Target, bacterial xylose isomerase: MHYPPIPDPLKIAEMNAKLGKHDLSISAHGVQSFTKDHQKNKAFFEFAKKAGIRNISANPENDSFESLNRLVAEYDIRIAIHNHGPGALYDAPLDALKAVAGFDKRIGFCADLGHYIRSGVDPVEVIYQLADRLYGVHLKDFAEQKKKTEGVIIGRGHLDVEGVFKALKKIGFPADGALSLEYEENPKDPMEDIRTCLNVAAEAAQRAARS

Starting nanobody, numbered sequentially along the chain: EVQLVESGGGLVQPGGSLRLSCAASGFDFDVRNMYWVRQAPGKGLEWVATILAKGGPAYYVDSVKGRFTISRDNAKKSLYLQMNSLRAEDTAVYYCARERRYDSGSGSGGLEGLYRGQGTLVTVSS

Co-folded model of the target and the binder:
Amino acid sequence: MHYPPIPDPLKIAEMNAKLGKHDLSISAHGVQSFTKDHQKNKAFFEFAKKAGIRNISANPENDSFESLNRLVAEYDIRIAIHNHGPGALYDAPLDALKAVAGFDKRIGFCADLGHYIRSGVDPVEVIYQLADRLYGVHLKDFAEQKKKTEGVIIGRGHLDVEGVFKALKKIGFPADGALSLEYEENPKDPMEDIRTCLNVAAEAAQRAARS
Amino acid sequence: EVQLVESGGGLVQPGGSLRLSCAASGFDFDVRNMYWVRQAPGKGLEWVATILAKGGPAYYVDSVKGRFTISRDNAKKSLYLQMNSLRAEDTAVYYCARERRYDSGSGSGGLEGLYRGQGTLVTVSS
Repeated sequence: MHYPPIPDPLKIAEMNAKLGKHDLSISAHGVQSFTKDHQKNKAFFEFAKKAGIRNISANPENDSFESLNRLVAEYDIRIAIHNHGPGALYDAPLDALKAVAGFDKRIGFCADLGHYIRSGVDPVEVIYQLADRLYGVHLKDFAEQKKKTEGVIIGRGHLDVEGVFKALKKIGFPADGALSLEYEENPKDPMEDIRTCLNVAAEAAQRAARS
Repeated sequence: EVQLVESGGGLVQPGGSLRLSCAASGFDFDVRNMYWVRQAPGKGLEWVATILAKGGPAYYVDSVKGRFTISRDNAKKSLYLQMNSLRAEDTAVYYCARERRYDSGSGSGGLEGLYRGQGTLVTVSS
């Protein structure tokens, strides 16, 4: 367990202002699993509505989509299916899009950009390919393009941070979409590193907005 | 202005082939997923094929797999559908299509919300 990535509500508000139309929020929950059990799924949507959650990070089972299809419409809440690394379900954009084809557009994806770096895939290309249903992005960078590698401050590894923000602008990423920073290095004093990441993101967003 | 202009339709006998083209303008073609959809007489829209942004992979409705090939030329801003082994049930107006992105009106995955061209008629008849 680690300290919360954003320890100060004022810092959250400052980052939202710097990123323009996007709301960078910390999820009040982890990645939610959904099954075919409609009543259990519905109970979570009730909680999410009361908590003001607009985008549920999820790792749903394949037989959950009929239930989720009804619930996203009923509650007006999005599902953002999270990729979890090489070999995980919903790993490739084509497979992800096929899995949700024909369901409500509120069923979409969260792209963990660090996963694509570790898989040797261009994160910016993935943003374009998932854009029709992209509701979440996790900013994360790594030192190397391989499965076992160390996290780094964003922009110091293989993540083209400005390219990410240019792509998000170009696709019209939703203003209420989930944009989050994940940094789990330097466990004794991560706050200075997190602040550096936030500054890198803010500067990259400003550069993307000007182009 | 977004424009999608389809061509290449016509009358063909069962077992024949046609190649449809779509000229796109008014948007960044290479960063958009592109679609072919069709509408048979008296029926609703049916999705046919998708090709992902950049040079991404493609996928198809089961009834056309192995017979139809979607492709794109990003430099020419053009989308294609090669249709082989045509059948009477392939008779339809074919539309080149693009998502409007983040249109949250109905919230459905419905085809009616797509940007479409005027279409090109394909008739498969003996």

All structures and outcomes here are computed by a model, so treat them as plausible estimates rather than measurements.

## Trial 1

Q: What do D28Q and Y102L do to the starting nanobody, our first template?

A: Predicted affinity is far lower, so the template stays. D28 forms a salt bridge with target K170, and Y102 rests against target Y135 and P174. Without that charge and ring, the model cannot place the binder reliably. Either change could be responsible.

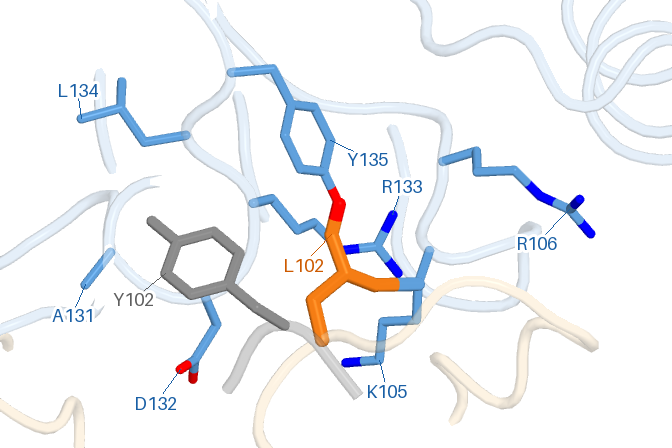
Y102L near target K105, D132 and Y135, with the old side chain gray, the new one orange and target residues blue. The close-ups each come from a single predicted structure, whose polar contacts are dashed; the text goes by what most predictions agree on, which may be fewer bonds.

## Trial 2

Q: How does the binder fare with R101Y and Y102F?

A: By the model, it is less likely to bind. R101 has a salt bridge to target D132, whereas Y101 only grazes target K105 and I171. F102 loses target P174 and keeps little contact with Y135. Both losses may contribute, and neither change is kept.

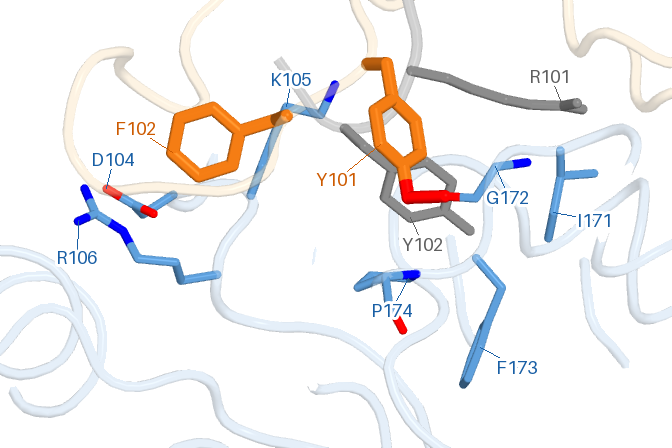
R101Y and Y102F near target K105, I171 and P174.

## Trial 3

Q: What follows from Y59D in CDR2?

A: Predicted affinity is higher, and Y59D enters the template. Y59 lies against target L94 and K98. Aspartate keeps the L94 contact and forms a salt bridge with K98, which probably outweighs a lost contact between binder L52 and target L97.

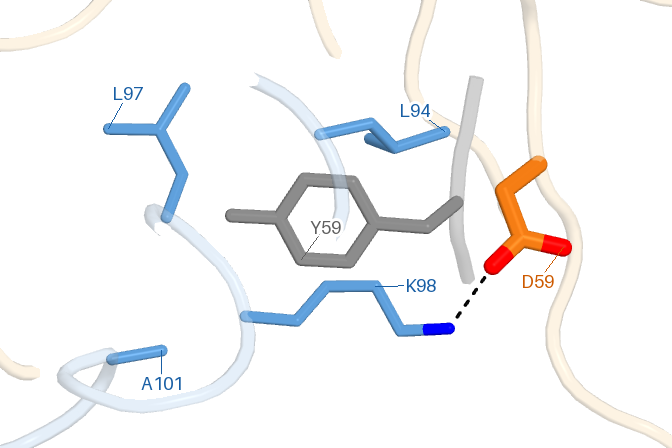
Y59D beside target L94, L97 and K98.

## Trial 4

Q: What happens with V31I and D103S?

A: The design is more likely to bind, by the model, and both changes carry forward. Like valine, I31 sits against target Y128 and K170, and its extra carbon may fill the space better. Binder position 103 has no stable contact before or after, but it loses a charge, so the credit cannot be assigned.

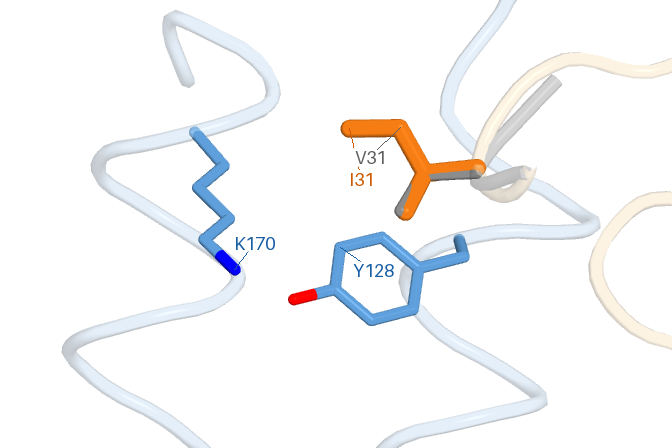
V31I beside target Y128 and K170.

## Trial 5

Q: How do A53F and S108P affect the template?

A: They lower predicted affinity and are dropped. A53 touches target Y128 and Q129, and its backbone hydrogen-bonds to Q129. F53 reaches target E125 but loses that bond, and surrounding contacts rearrange, suggesting that the ring displaces the binder. Serine and proline at 108 both just brush target K105, though proline could also matter through loop shape.

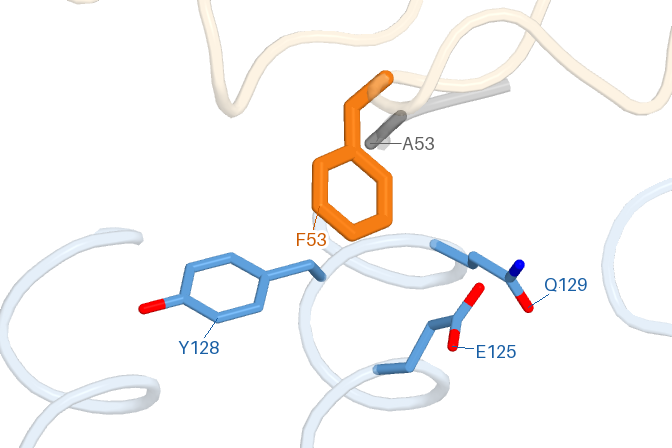
A53F beside target E125, Y128 and Q129.

## Trial 6

Q: What does G105H do in CDR3?

A: Predicted affinity is about the same, and the template stays. Binder G105 has no stable contact, and histidine only skims target D104 and R106. A backbone hydrogen bond between binder G109 and target G102 disappears with no evident net cost.

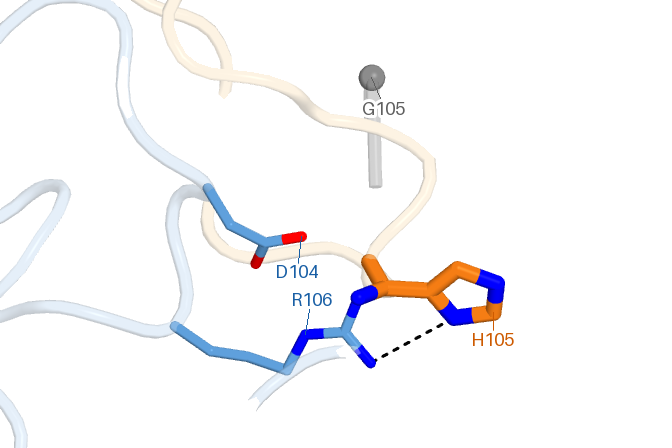
G105H near target D104 and R106, with the old binder laid onto the new pose.

## Trial 7

Q: What comes of pairing I31V with N33S?

A: The model finds binding far less likely, so both are discarded. V31 still meets target Y128 and K170, but S33 lacks the hydrogen bond from N33 to the backbone of target Q129. Binder A53 also loses its hold on Q129. Serine may be too short to support this arrangement, although its effect is not isolated.

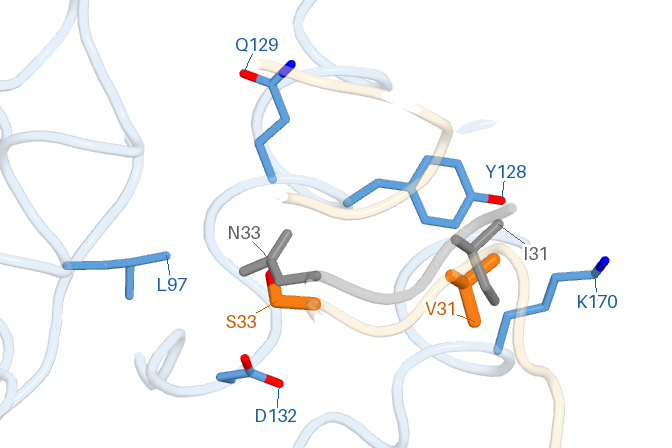
I31V and N33S near target Y128, Q129, D132 and K170.

## Trial 8

Q: How does R101Y fare alongside S108K?

A: Predicted affinity is far lower, and the template stands. Here R101 touches the target only lightly, while Y101 lies against target D132 and hydrogen-bonds to the G172 backbone. K108, like serine, grazes target K105. Elsewhere, binder N33, K54 and G109 lose contacts with target Q129, E125 and G102, respectively, which may outweigh the local gain.

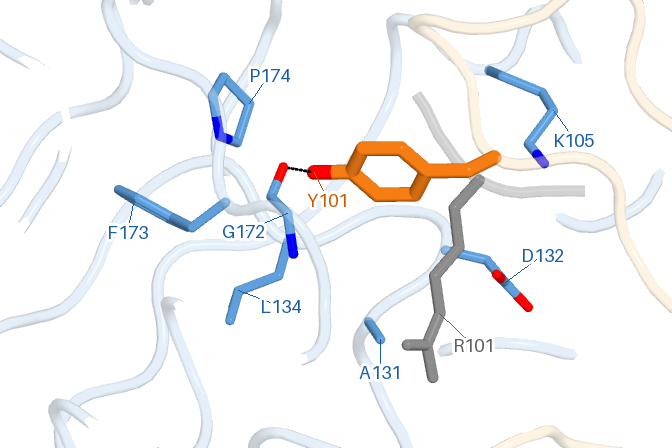
R101Y near target D132 and G172.

## Trial 9

Q: What is the effect of I31W in CDR1?

A: Binding becomes far less likely, by the model, so I31 stays. Tryptophan meets the same target residues, Y128 and K170, while the backbone bond between binder G109 and target G102 is lost. Trial 6 tolerates that loss, so the contacts do not explain this result. The ring may simply be too bulky.

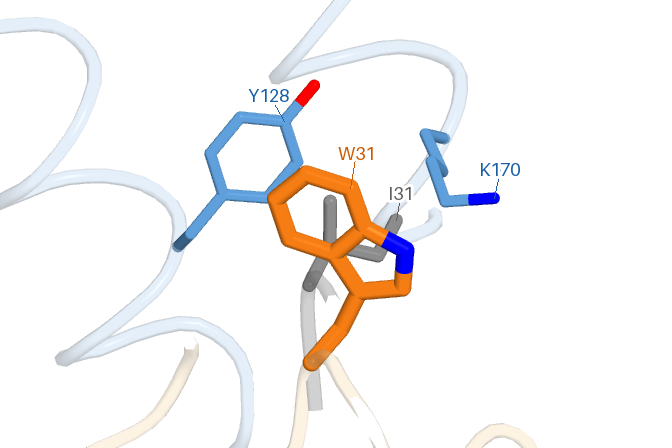
I31W beside target Y128 and K170.

## Trial 10

Q: What do N33H and A53N do together?

A: They give far lower predicted affinity and are not kept. Binder N33 and A53 both hydrogen-bond with target Q129, and replacing them leaves no dependable model of the complex. Larger side chains may crowd this spot, but the two effects cannot be separated.

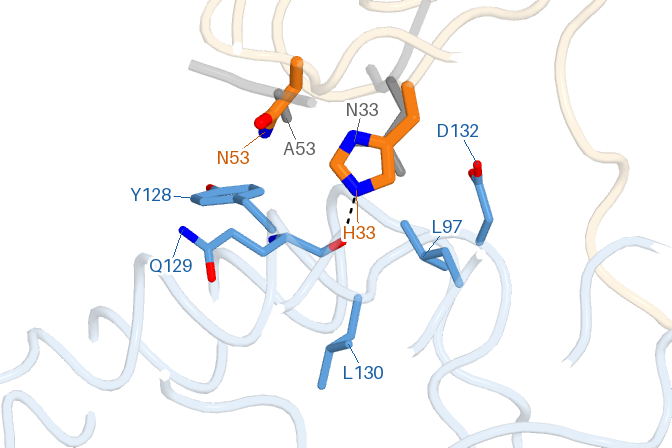
N33H and A53N near target Y128, Q129 and D132.

## Trial 11

Q: What happens with A53W alone?

A: By the model, the design is far less likely to bind, so alanine remains. W53 gains a hydrogen bond to target E125 but loses the backbone bond to Q129. As in trial 5, binder N33, L52 and K54 lose packing against target Q129, P93 and Y128, respectively. A large ring here seems to shift the interface, and new contacts elsewhere do not compensate.

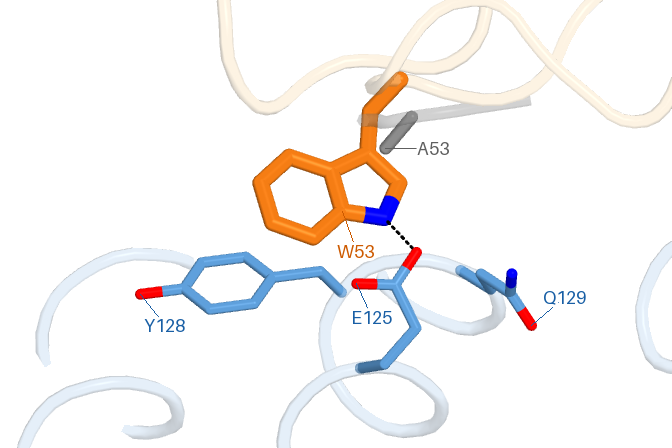
A53W beside target E125, Y128 and Q129.

## Trial 12

Q: How does the template respond to N33L?

A: Predicted affinity is far lower, and N33 is retained. Leucine is close to asparagine in size, but its side chain cannot hydrogen-bond to the backbone of target Q129. The binder's placement becomes uncertain, suggesting that the polar amide matters.

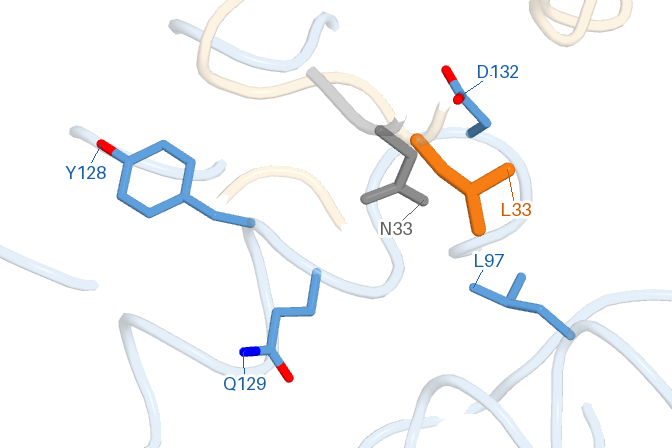
N33L near target L97, Q129 and D132.

## Trial 13

Q: What does G56Y do in CDR2?

A: It makes binding far less likely, by the model, and is dropped. G56 makes only glancing contact with target Q129, yet with tyrosine no reliable complex emerges. So light a contact explains little, but the loop may need glycine's small size or backbone freedom.

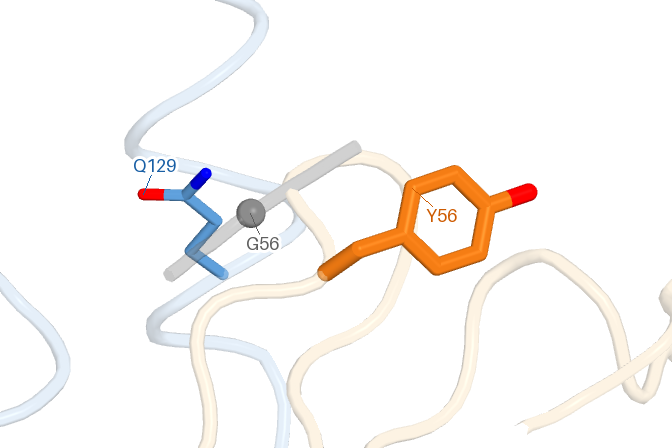
G56Y near target Q129.

## Trial 14

Q: What does G107W do in CDR3?

A: Predicted affinity is higher, and G107W joins the template. G107 only brushes target D104, K105 and R106. W107 settles against K105 and R106, and its backbone hydrogen-bonds to that of K105. The broad ring probably suits these long, positively charged side chains and steadies the loop.

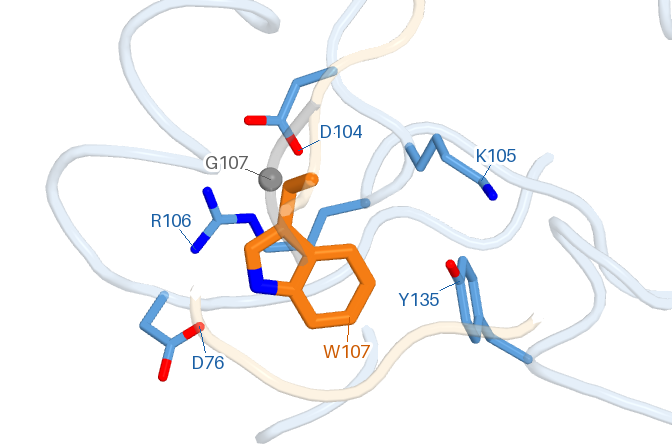
G107W near target D104, K105 and R106.

## Trial 15

Q: What results from N33L with W107Y?

A: The model makes this design far less likely to bind, so the template is unchanged. In the template, N33 holds target Q129 and W107 holds target K105 and R106, but the variant cannot be placed with confidence. N33L alone has this effect in trial 12, so we learn little about Y107.

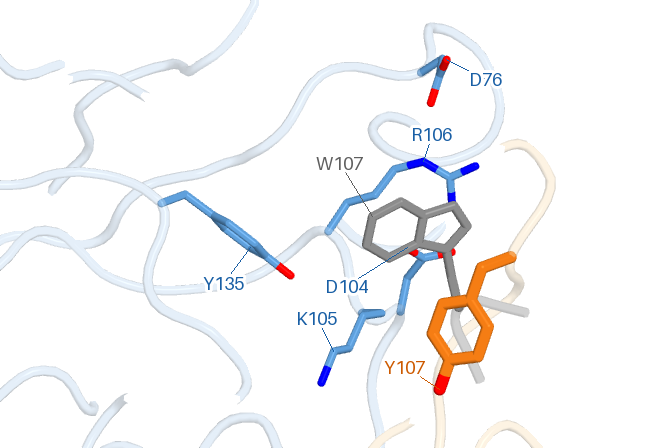
W107Y near target K105 and R106.

## Trial 16

Q: What is the effect of D28R in CDR1?

A: Predicted affinity is lower, and D28 stays. Arginine still touches target K170, but the salt bridge gives way to two neighboring positive charges. Lost attraction and added repulsion probably account for the decline.

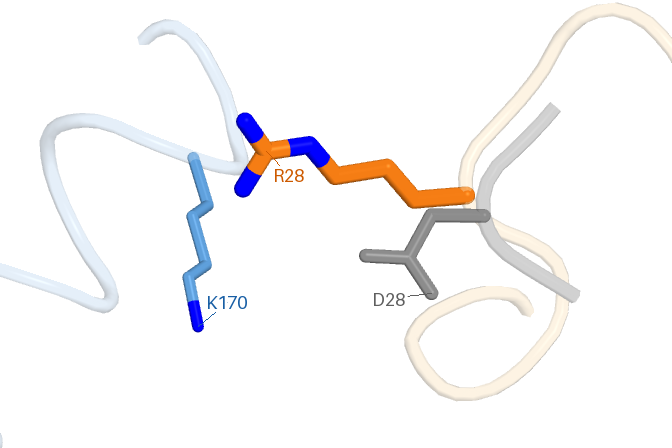
D28R beside target K170.

## The resulting design

The best design comes from trial 14 and carries V31I, Y59D, D103S and G107W. Its predicted affinity is far higher than the starting nanobody's, and its interface is modelled with confidence.

Final sequence: EVQLVESGGGLVQPGGSLRLSCAASGFDFDIRNMYWVRQAPGKGLEWVATILAKGGPADYVDSVKGRFTISRDNAKKSLYLQMNSLRAEDTAVYYCARERRYSSGSWSGGLEGLYRGQGTLVTVSS

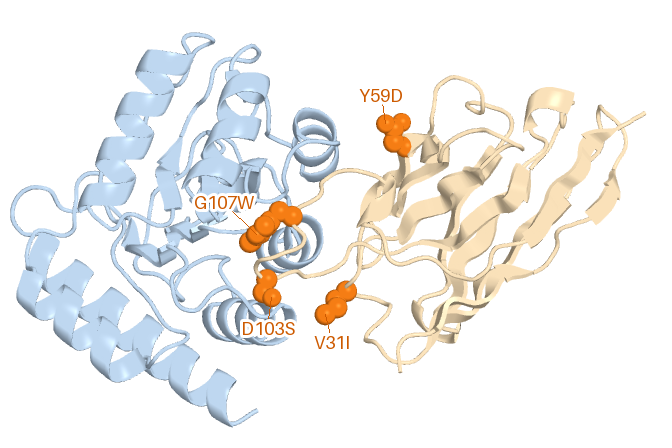
The whole final complex, with the target pale blue, the binder pale orange and side chains that differ from the start as orange spheres.

## What this target wants

The predictions favor a close fit around target Y128 and Q129. On the binder, that means asparagine at 33 to hydrogen-bond with the Q129 backbone, a small alanine at 53 whose backbone can reach Q129, and a medium aliphatic side chain such as isoleucine at 31. Binder L52 and P57, never varied here, add nonpolar contact with target L94.

They also favor acidic partners for the target's lysines: binder D28 for K170 and D59 for K98. Binder E99, also unvaried, pairs similarly with K105. In CDR3, tryptophan at 107 is favored over glycine against target K105 and R106.

The predictions argue against large rings at binder positions 31, 53 and 56, loss of the amide at 33, and a positive charge at 28. Replacing binder R101 or Y102 also looks unpromising, though these are tested only in paired changes. Extra contacts appear to be worth little when they cost the hydrogen bonds around target Q129.